# A two-helix minibinder against a Pirellulaceae protein

The target is a carboxypeptidase regulatory-like domain-containing protein from Pirellulaceae, possibly just one domain of it.

Target sequence: MLIAAFLSPCLIGCQQQQGPDLATVTGAVMLDGEPLDGATVQFQPKTGRPSYGSTDQAGKYSMKYTLERSGVSLGETVVTIRTRIEDEHGKVMRKEMLPKKYHDQTVLTAVVEDKANVIDFDLQSK

Starting binder, 65 residues: QLSRRAKIIYIYLQIKNNFKREIDRAGKKNKKEKKEIEEEMKKFKKAFRKKYPKVFKEDDLYPEQ

Predicted structure:
């Protein structure tokens, strides 16, 4: 098959075998002007695996893609932020305190650029 | 308001909740990816138990309210 035999060096090595390009993403989450402690932040790209972070006592978070890779895939992402925590049996250990517009029906988005990204979220409880 | 032990347990549960969500989504479309994420979760649990051996026990994963 001559058409299938286009053996360019780029096809063999460079383009098909690389994982996603990631960029660092950090920032802060505020709720009604106060730092939101213990929230889970998800950045979901259009395709592929999402990244997660959690906020600390100052409301600050850093995104991780895997245990070993930090960051978020480049491009447009849909963002969710939630506070609900469940145990291994599905028992609610911490209730969801955020409106659905930030998680189950999120309106949050971000564009991740090939640089260090600092992205803050100013949320309202109402 | 939360004790140090409770904060550590909540961090563990947050991360475990994230793994469960990813496993459920991958399982619909990509069994290979699901298995890779399950292996990551096992590595996470092992590392967390090693770092916090006095705090972490399965029967003790109920943080203070």
């Amino acid at each position: 098959m001559l058409i299938a035999a286009f053996l360019s060096p780029c096809l063999i090595g460079c383009q098909q075998q690389q994982g996603p390009d990631l960029a660092t993403v950090t920032g802060a989450v505020m709720l009604d002007g106060e730092p939101l402690d213990g929230a889970t932040v998800q950045f979901q790209p259009k395709t592929g695996r999402p990244s997660y972070g959690s906020t600390d006592q100052a409301g600050k978070y850093s995104m991780k893609y895997t245990l070993e890779r930090s960051g978020v895939s480049l491009g447009e992402t849909v963002v969710t932020i939630r506070t609900r925590i469940e145990d291994e049996h599905g028992k609610v250990m911490r209730k969801e305190m955020l409106p659905k517009k930030y998680h189950d029906q999120t309106v949050l988005t971000a564009v991740v650029e090939d640089k260090a990204n600092v992205i803050d979220f100013d949320l309202q409880s109402k | 308001q939360l004790s140090r032990r409770a904060k550590i347990i909540y961090i563990y549960l947050q991360i475990k909740n994230n793994f469960k969500r990813e496993i459920d989504r991958a399982g619909k479309k990509n069994k290979k990816e699901k298995k890779e994420i399950e292996e990551e979760m096992k590595k996470f649990k092992k590392a967390f138990r090693k770092k916090y051996p006095k705090v972490f026990k399965e029967d003790d994963l109920y943080p203070e309210q």

Helix 1 makes most of the starting contacts. Its Tyr10, Leu13 and Gln14 gather around target Ile85, while Asn18 and Glu22 lie against target Tyr52. From helix 2, Glu40 forms a salt bridge with target Arg49 and joins Phe44 against target Leu67.

Every structure and effect described here comes from computation rather than measurement. Each mutant is built on the best design so far, the reference, and compared with it. Substitutions always refer to the binder.

## 1. L2Y+K7R

Neither Leu2, in the opening loop, nor Lys7, in helix 1, has a steady target contact. Against the starting design, predicted binding is better, and this mutant becomes the reference.

Tyr2 stays clear, but Arg7 forms a salt bridge with target Asp37 and rests against Gln57. Arginine's broad guanidinium group pairs well with carboxylates and is the likelier contributor, though the substitutions are not separated.

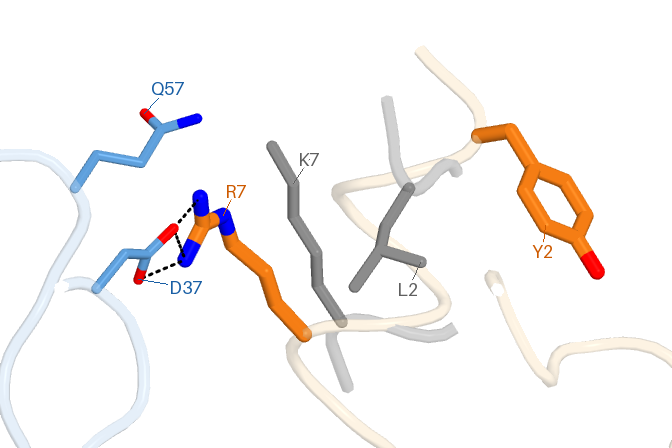
K7R and L2Y with target Asp37 and Gln57, showing old side chains in gray, new ones in orange and target residues in blue. Here and below, any dashes link polar atoms that lie close in one sampled model; a bond that most other predictions lack is treated as absent in the text.

## 2. R7H+Y10W+E40K

Arg7 pairs with target Asp37, Tyr10 lies against target Ile85 and Met93, and Glu40 pairs with target Arg49. The predicted outcome is a large loss.

The mutant cannot be placed reliably. Removing salt bridges, enlarging the ring at 10 and putting a positive charge near Arg49 could each contribute.

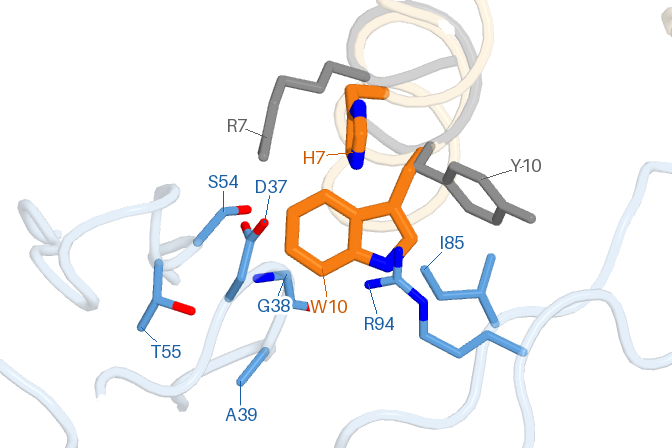
Y10W and R7H, overlaid on the reference pose, near target Asp37, Ile85 and Arg94.

## 3. N17H+I37Q

Asn17 in helix 1 hydrogen-bonds to the backbone of target Glu86, and Ile37 in helix 2 grazes target Arg49. Modelled binding suffers badly.

No dependable pose emerges. A rigid imidazole may miss the backbone bond, or glutamine may support helix 2 less well.

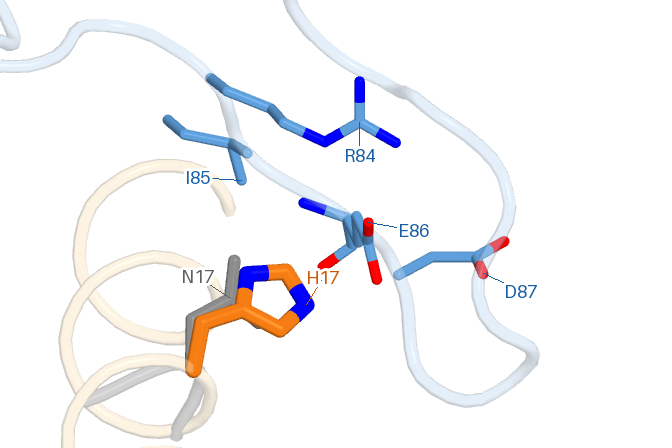
N17H, overlaid on the reference pose, beside target Arg84 through Asp87.

## 4. N18Y+E40L

Asn18 rests against target Tyr52, while Glu40 contacts target Arg49 and Thr66. This mutant is expected to be far less able to bind.

Its position is uncertain. Leucine cannot form a salt bridge, and tyrosine may be too bulky beside Tyr52.

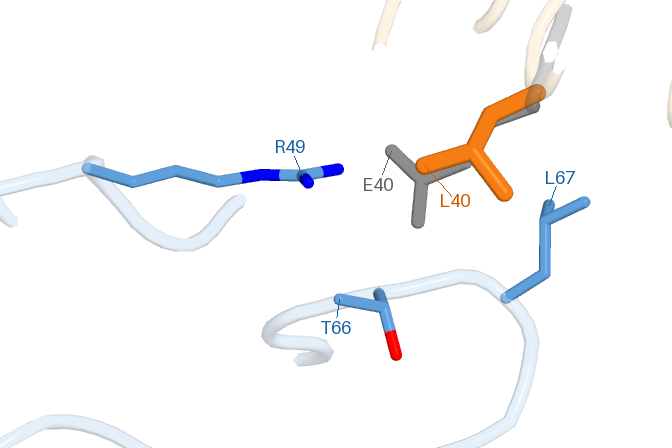
E40L, overlaid on the reference pose, with target Arg49, Thr66 and Leu67.

## 5. L13S+E64L

Leu13 lies against target Ile85 and Asp87, whereas Glu64, in the tail, has no lasting contact. Relative to the reference, the prediction is far worse.

The complex is again poorly defined. Small, polar serine plausibly leaves the hydrophobic Ile85 uncovered.

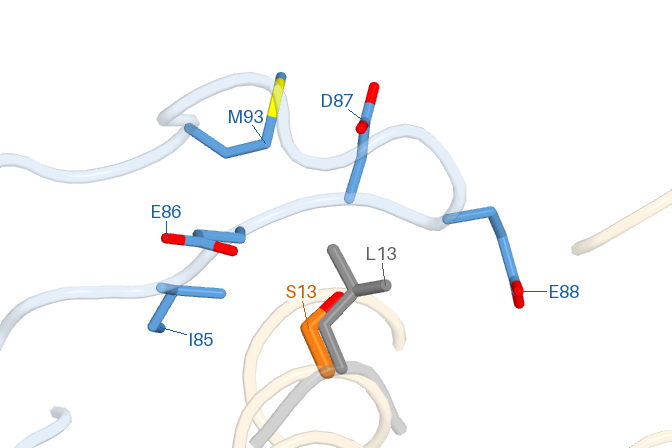
L13S, overlaid on the reference pose, near target Ile85, Asp87 and Met93.

## 6. F19M+R21M

In helix 1, Phe19 touches target Leu67, and Arg21 sits near the like charge of target Arg82. The computed result is a loss.

Met19 loses its contact, Met21 only brushes Arg82, and binder Lys16 loses its salt bridge with target Glu88. Any relief from repulsion apparently fails to cover these costs.

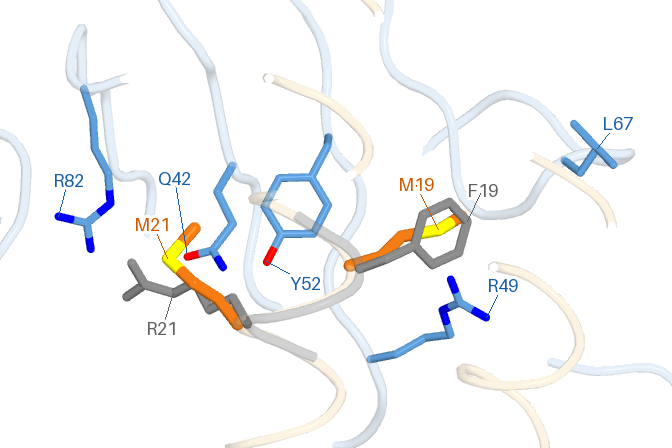
R21M and F19M with target Tyr52, Leu67 and Arg82.

## 7. R7G+K16F+E33I

Arg7 and Lys16 pair with target Asp37 and Glu88 respectively, and Glu33 in helix 2 skims target Arg49. Predicted binding suffers.

Gly7 and Ile33 make no steady contact, and Phe16 touches Glu88 without complementing its charge. The missing salt bridges are a likely cause, and glycine may also loosen the helix.

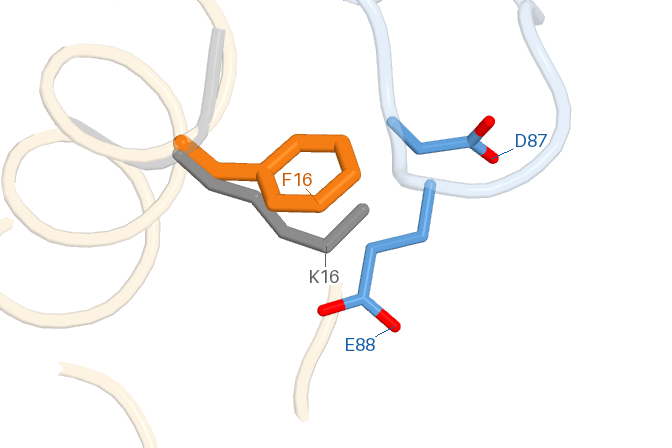
K16F beside target Asp87 and Glu88.

## 8. Y10H+K43Y

Tyr10 touches target Ile85 and Met93 and hydrogen-bonds to the latter's backbone. Lys43 in helix 2 grazes target Leu67. The mutant is predicted to bind much less well.

His10 keeps only Ile85, Tyr43 brushes target Glu68, and the binder shifts. A more polar ring may suit the hydrophobic patch poorly, though Tyr43 could share responsibility.

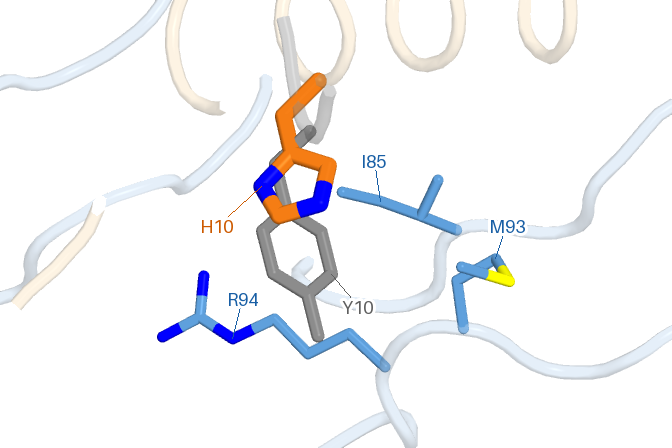
Y10H with target Ile85, Met93 and Arg94.

## 9. R25F+E40Y+Y62H

Arg25 in helix 1 lightly touches the target around Pro50 and Tyr52, Glu40 pairs with target Arg49, and Tyr62 in the tail meets target Met93. Computed binding is worse than the reference's.

Phe25 and His62 lose contact, and Tyr40 merely skims target Arg49 and Tyr65. Losing the charge pair probably matters, but contacts also change along helix 1.

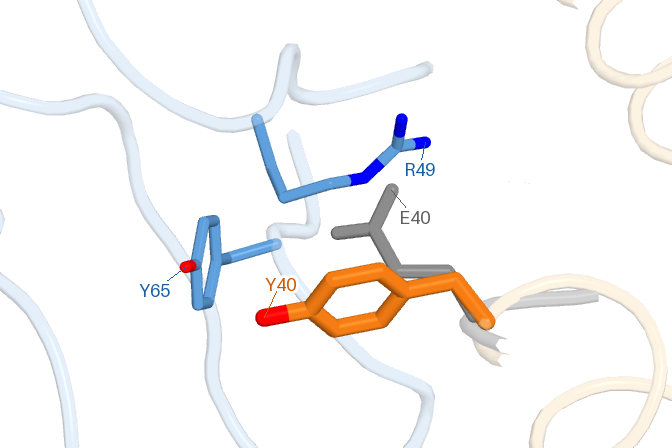
E40Y near target Arg49 and Tyr65, with the old binder overlaid on the new pose.

## 10. E22K+E40D+K43E

Glu22 lies against target Pro50 and Tyr52, Glu40 pairs with target Arg49, and Lys43 grazes target Leu67. The modelled outcome is a steep loss.

Lys22 hydrogen-bonds to target Gln44 instead, while Asp40 and Glu43 have no steady partner. Aspartate keeps the charge but may be too short to reach Arg49.

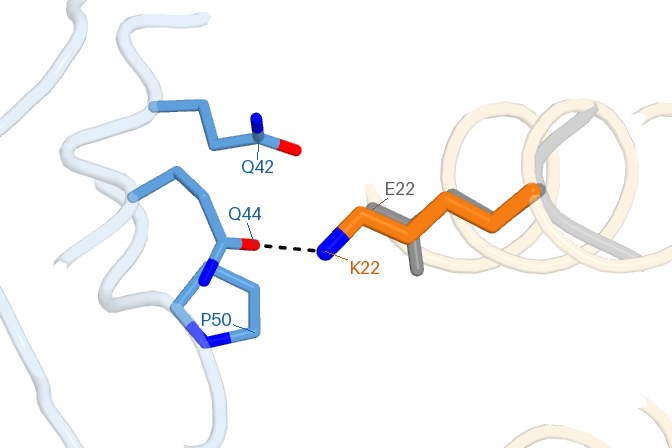
E22K near target Gln42, Gln44 and Pro50, with the old binder overlaid on the new pose.

## 11. A47L+E64L

Neither Ala47 in helix 2 nor Glu64 in the tail holds a target contact. Predicted binding improves, and this mutant becomes the reference.

Leu47 stays clear, Leu64 brushes target Asp87 and Met93, and binder Tyr62 leaves Met93. These contacts explain little, although removing a negative charge near Asp87 may help. Since E64L is tolerated here, L13S is the likelier cause of mutant 5's loss.

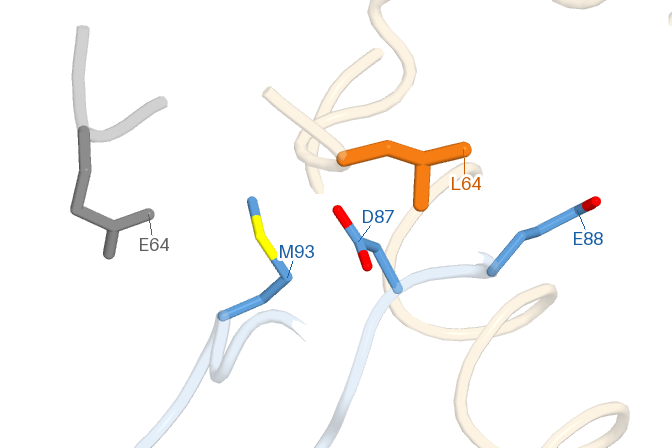
E64L near target Asp87, Glu88 and Met93, with the old binder overlaid on the new pose.

## 12. Q14R+I37L

Gln14 hydrogen-bonds to target Thr40 and the backbone of Gly38 and Ala39, and touches Ile85. Ile37 grazes target Arg49. The mutant is expected to bind about as well, so the reference stays.

Arg14 keeps the Gly38 bond and lies along Thr40 and Ser54, but approaches the positive target Arg94. Gains and losses may cancel. Leu37 behaves much like isoleucine.

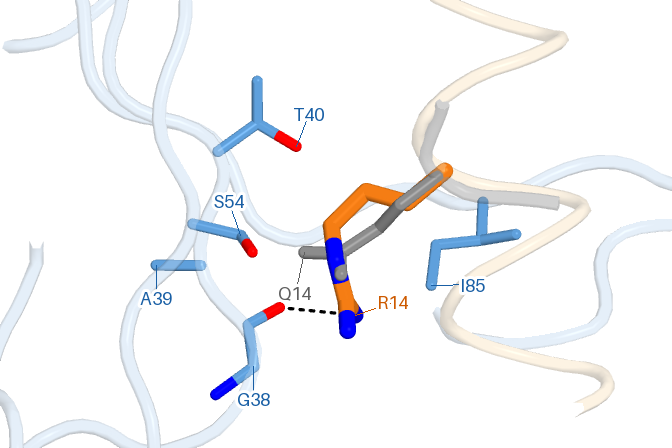
Q14R with target Gly38, Ala39, Thr40, Ser54 and Ile85.

## 13. E22F+R25K

Glu22 rests on target Pro50 and Tyr52, hydrogen-bonding to the latter, and Arg25 skims target Gln44 and Pro50. Against the reference, predicted binding is far worse.

Phe22 touches target Gln42, Pro50 and Tyr52 but cannot make the hydrogen bond, and Lys25 loses contact. Binder Asn18 and Phe19 also lose their partners, suggesting that the ring disturbs how helix 1 sits.

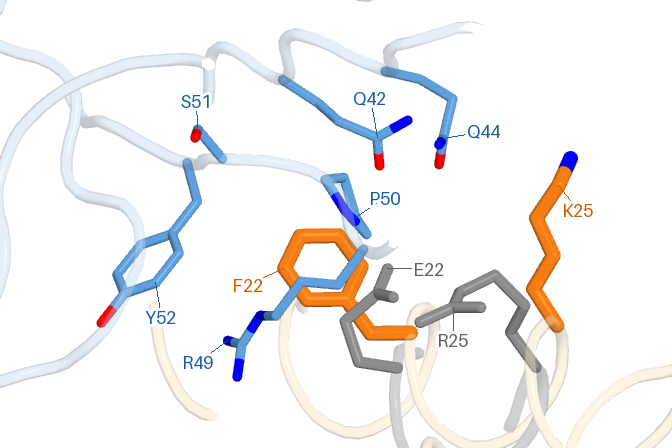
E22F and R25K with target Gln42, Gln44, Pro50 and Tyr52.

## 14. E40T+P63A

Glu40 now pairs with target Arg49, touches Thr66 and Leu67, and hydrogen-bonds to the Leu67 backbone. Pro63 in the tail has no steady contact. The computed outcome is a large loss.

No reliable pose is found. Threonine lacks both charge and reach, making it the likelier cause.

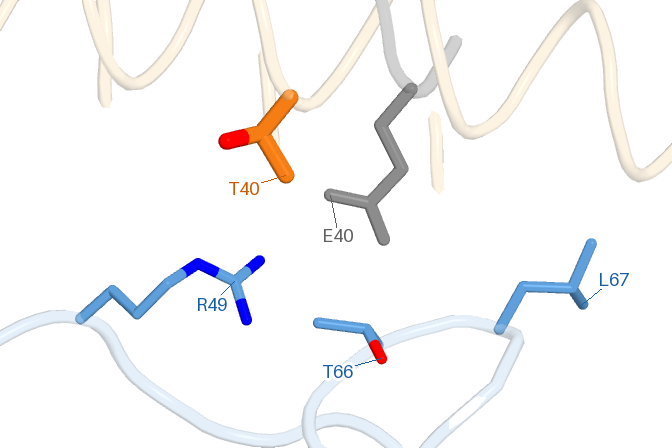
E40T with target Arg49, Thr66 and Leu67.

## 15. R21A+E22K

Arg21 neighbours target Arg82, and Glu22 holds target Pro50 and Tyr52. Modelled binding suffers severely.

The binder has no clear placement. Alanine removes a repulsion, but lysine cannot accept a hydrogen bond from Tyr52 and brings positive charge toward target Arg49, which may cost more.

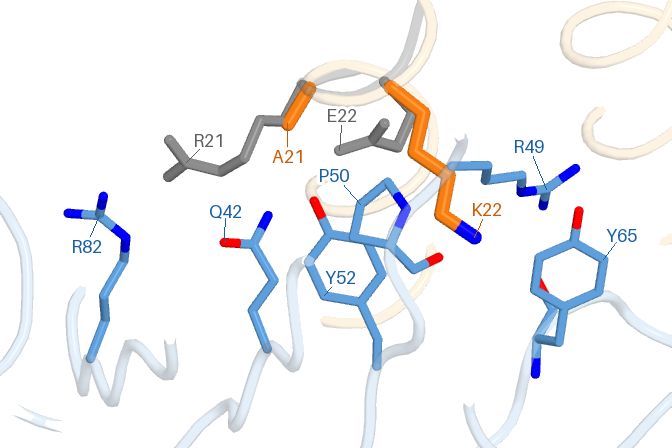
E22K and R21A, overlaid on the reference pose, near target Arg49, Tyr52 and Arg82.

## 16. Y10L+N17Q+M41F

Tyr10 touches target Ile85 and Met93, Asn17 bonds to the backbone of target Glu86, and Met41 in helix 2 has no steady contact. The mutant is predicted to bind better and becomes the reference.

Leu10 keeps Ile85, and Phe41 stays off the target. The longer Gln17 bonds to the backbone of both Arg84 and Glu86 and touches Ile85. That reach is a plausible explanation, although no substitution is tested alone.

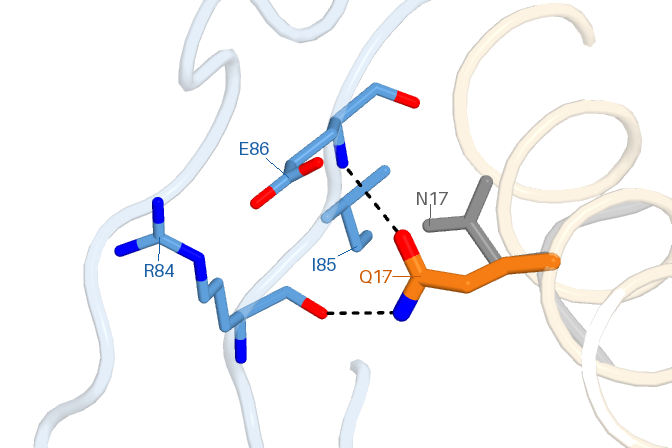
N17Q with target Arg84, Ile85 and Glu86.

## 17. N18D+E40K+F44L

Asn18 touches target Tyr52, Glu40 pairs with target Arg49, and Phe44 lies against target Leu67. Compared with the reference, the prediction is much worse.

The pose is unresolved. As in mutant 2, Lys40 probably repels Arg49, and the smaller Leu44 may cover Leu67 less well.

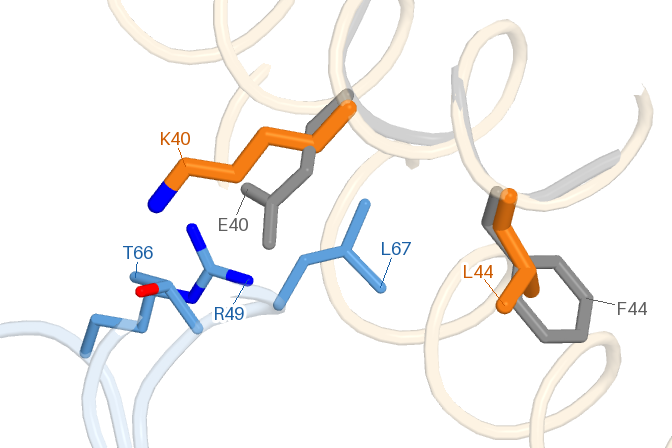
E40K and F44L, overlaid on the reference pose, with target Arg49, Thr66 and Leu67.

## 18. E39K+L61M

Glu39 in helix 2 and Leu61 in the tail make no steady target contact. The predicted outcome is essentially no change, and the reference stays.

Neither new residue engages the target, which probably explains why even a charge reversal is tolerated.

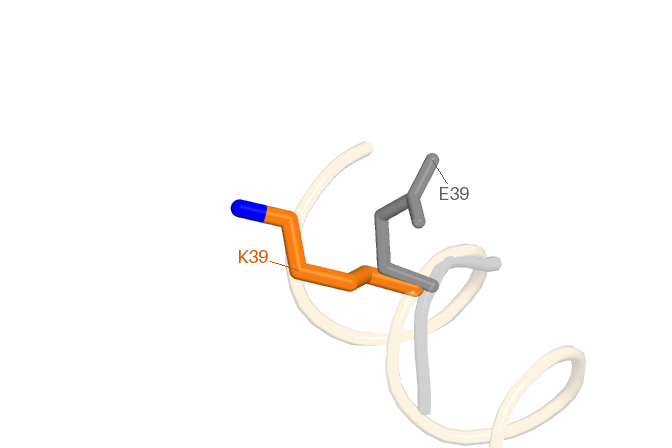
E39K, with no target residue close enough to draw.

## 19. R7Y+E22V

Arg7 contacts target Asp37 and Gln57, and Glu22 contacts target Pro50 and Tyr52. Computed binding suffers greatly.

Tyr7 has no steady partner, and Val22 keeps only Pro50. Losing polar anchors at both ends of the helix's contact face is the likely reason.

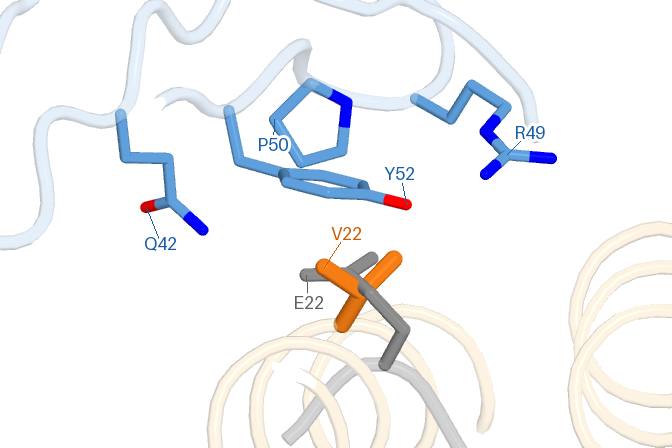
E22V with target Gln42, Arg49, Pro50 and Tyr52.

## What the target wants from a binder

The best design is mutant 16, which carries L2Y+K7R+Y10L+N17Q+M41F+A47L+E64L. It is predicted to bind far better than the start, with a confidently modelled interface.

Final sequence: QYSRRARIILIYLQIKQNFKREIDRAGKKNKKEKKEIEEEFKKFKKLFRKKYPKVFKEDDLYPLQ

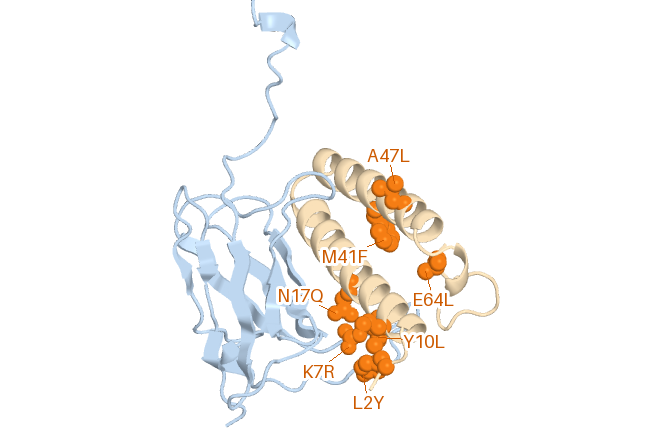
The final complex, with the target pale blue, the binder pale orange and side chains that differ from the start as orange spheres.

The predictions favor hydrophobic side chains around two target residues: binder Leu10 and Leu13 against Ile85, and binder Phe19 and Phe44 against Leu67. They favor a long amide at 17 to reach the backbone of target Arg84 and Glu86. At 14, glutamine bonds to target Gly38, Thr40 and Ser54, though arginine appears tolerated.

Charge pairs surround these patches, with binder Arg7, Lys16, Glu40 and Lys43 meeting target Asp37, Glu88, Arg49 and Glu68 respectively. Binder Asn18 and Glu22 hold target Tyr52. Every mutant that replaces Arg7, Glu22 or Glu40 is predicted to bind worse, although each also carries other substitutions.

With that same caution, the predictions argue against shortening, neutralizing or reversing Glu40, placing lysine or a hydrophobic residue at 22, putting a small polar residue at 13, or using histidine at 10 or 17. Positions off the interface, such as 39 and 61, appear freer to vary.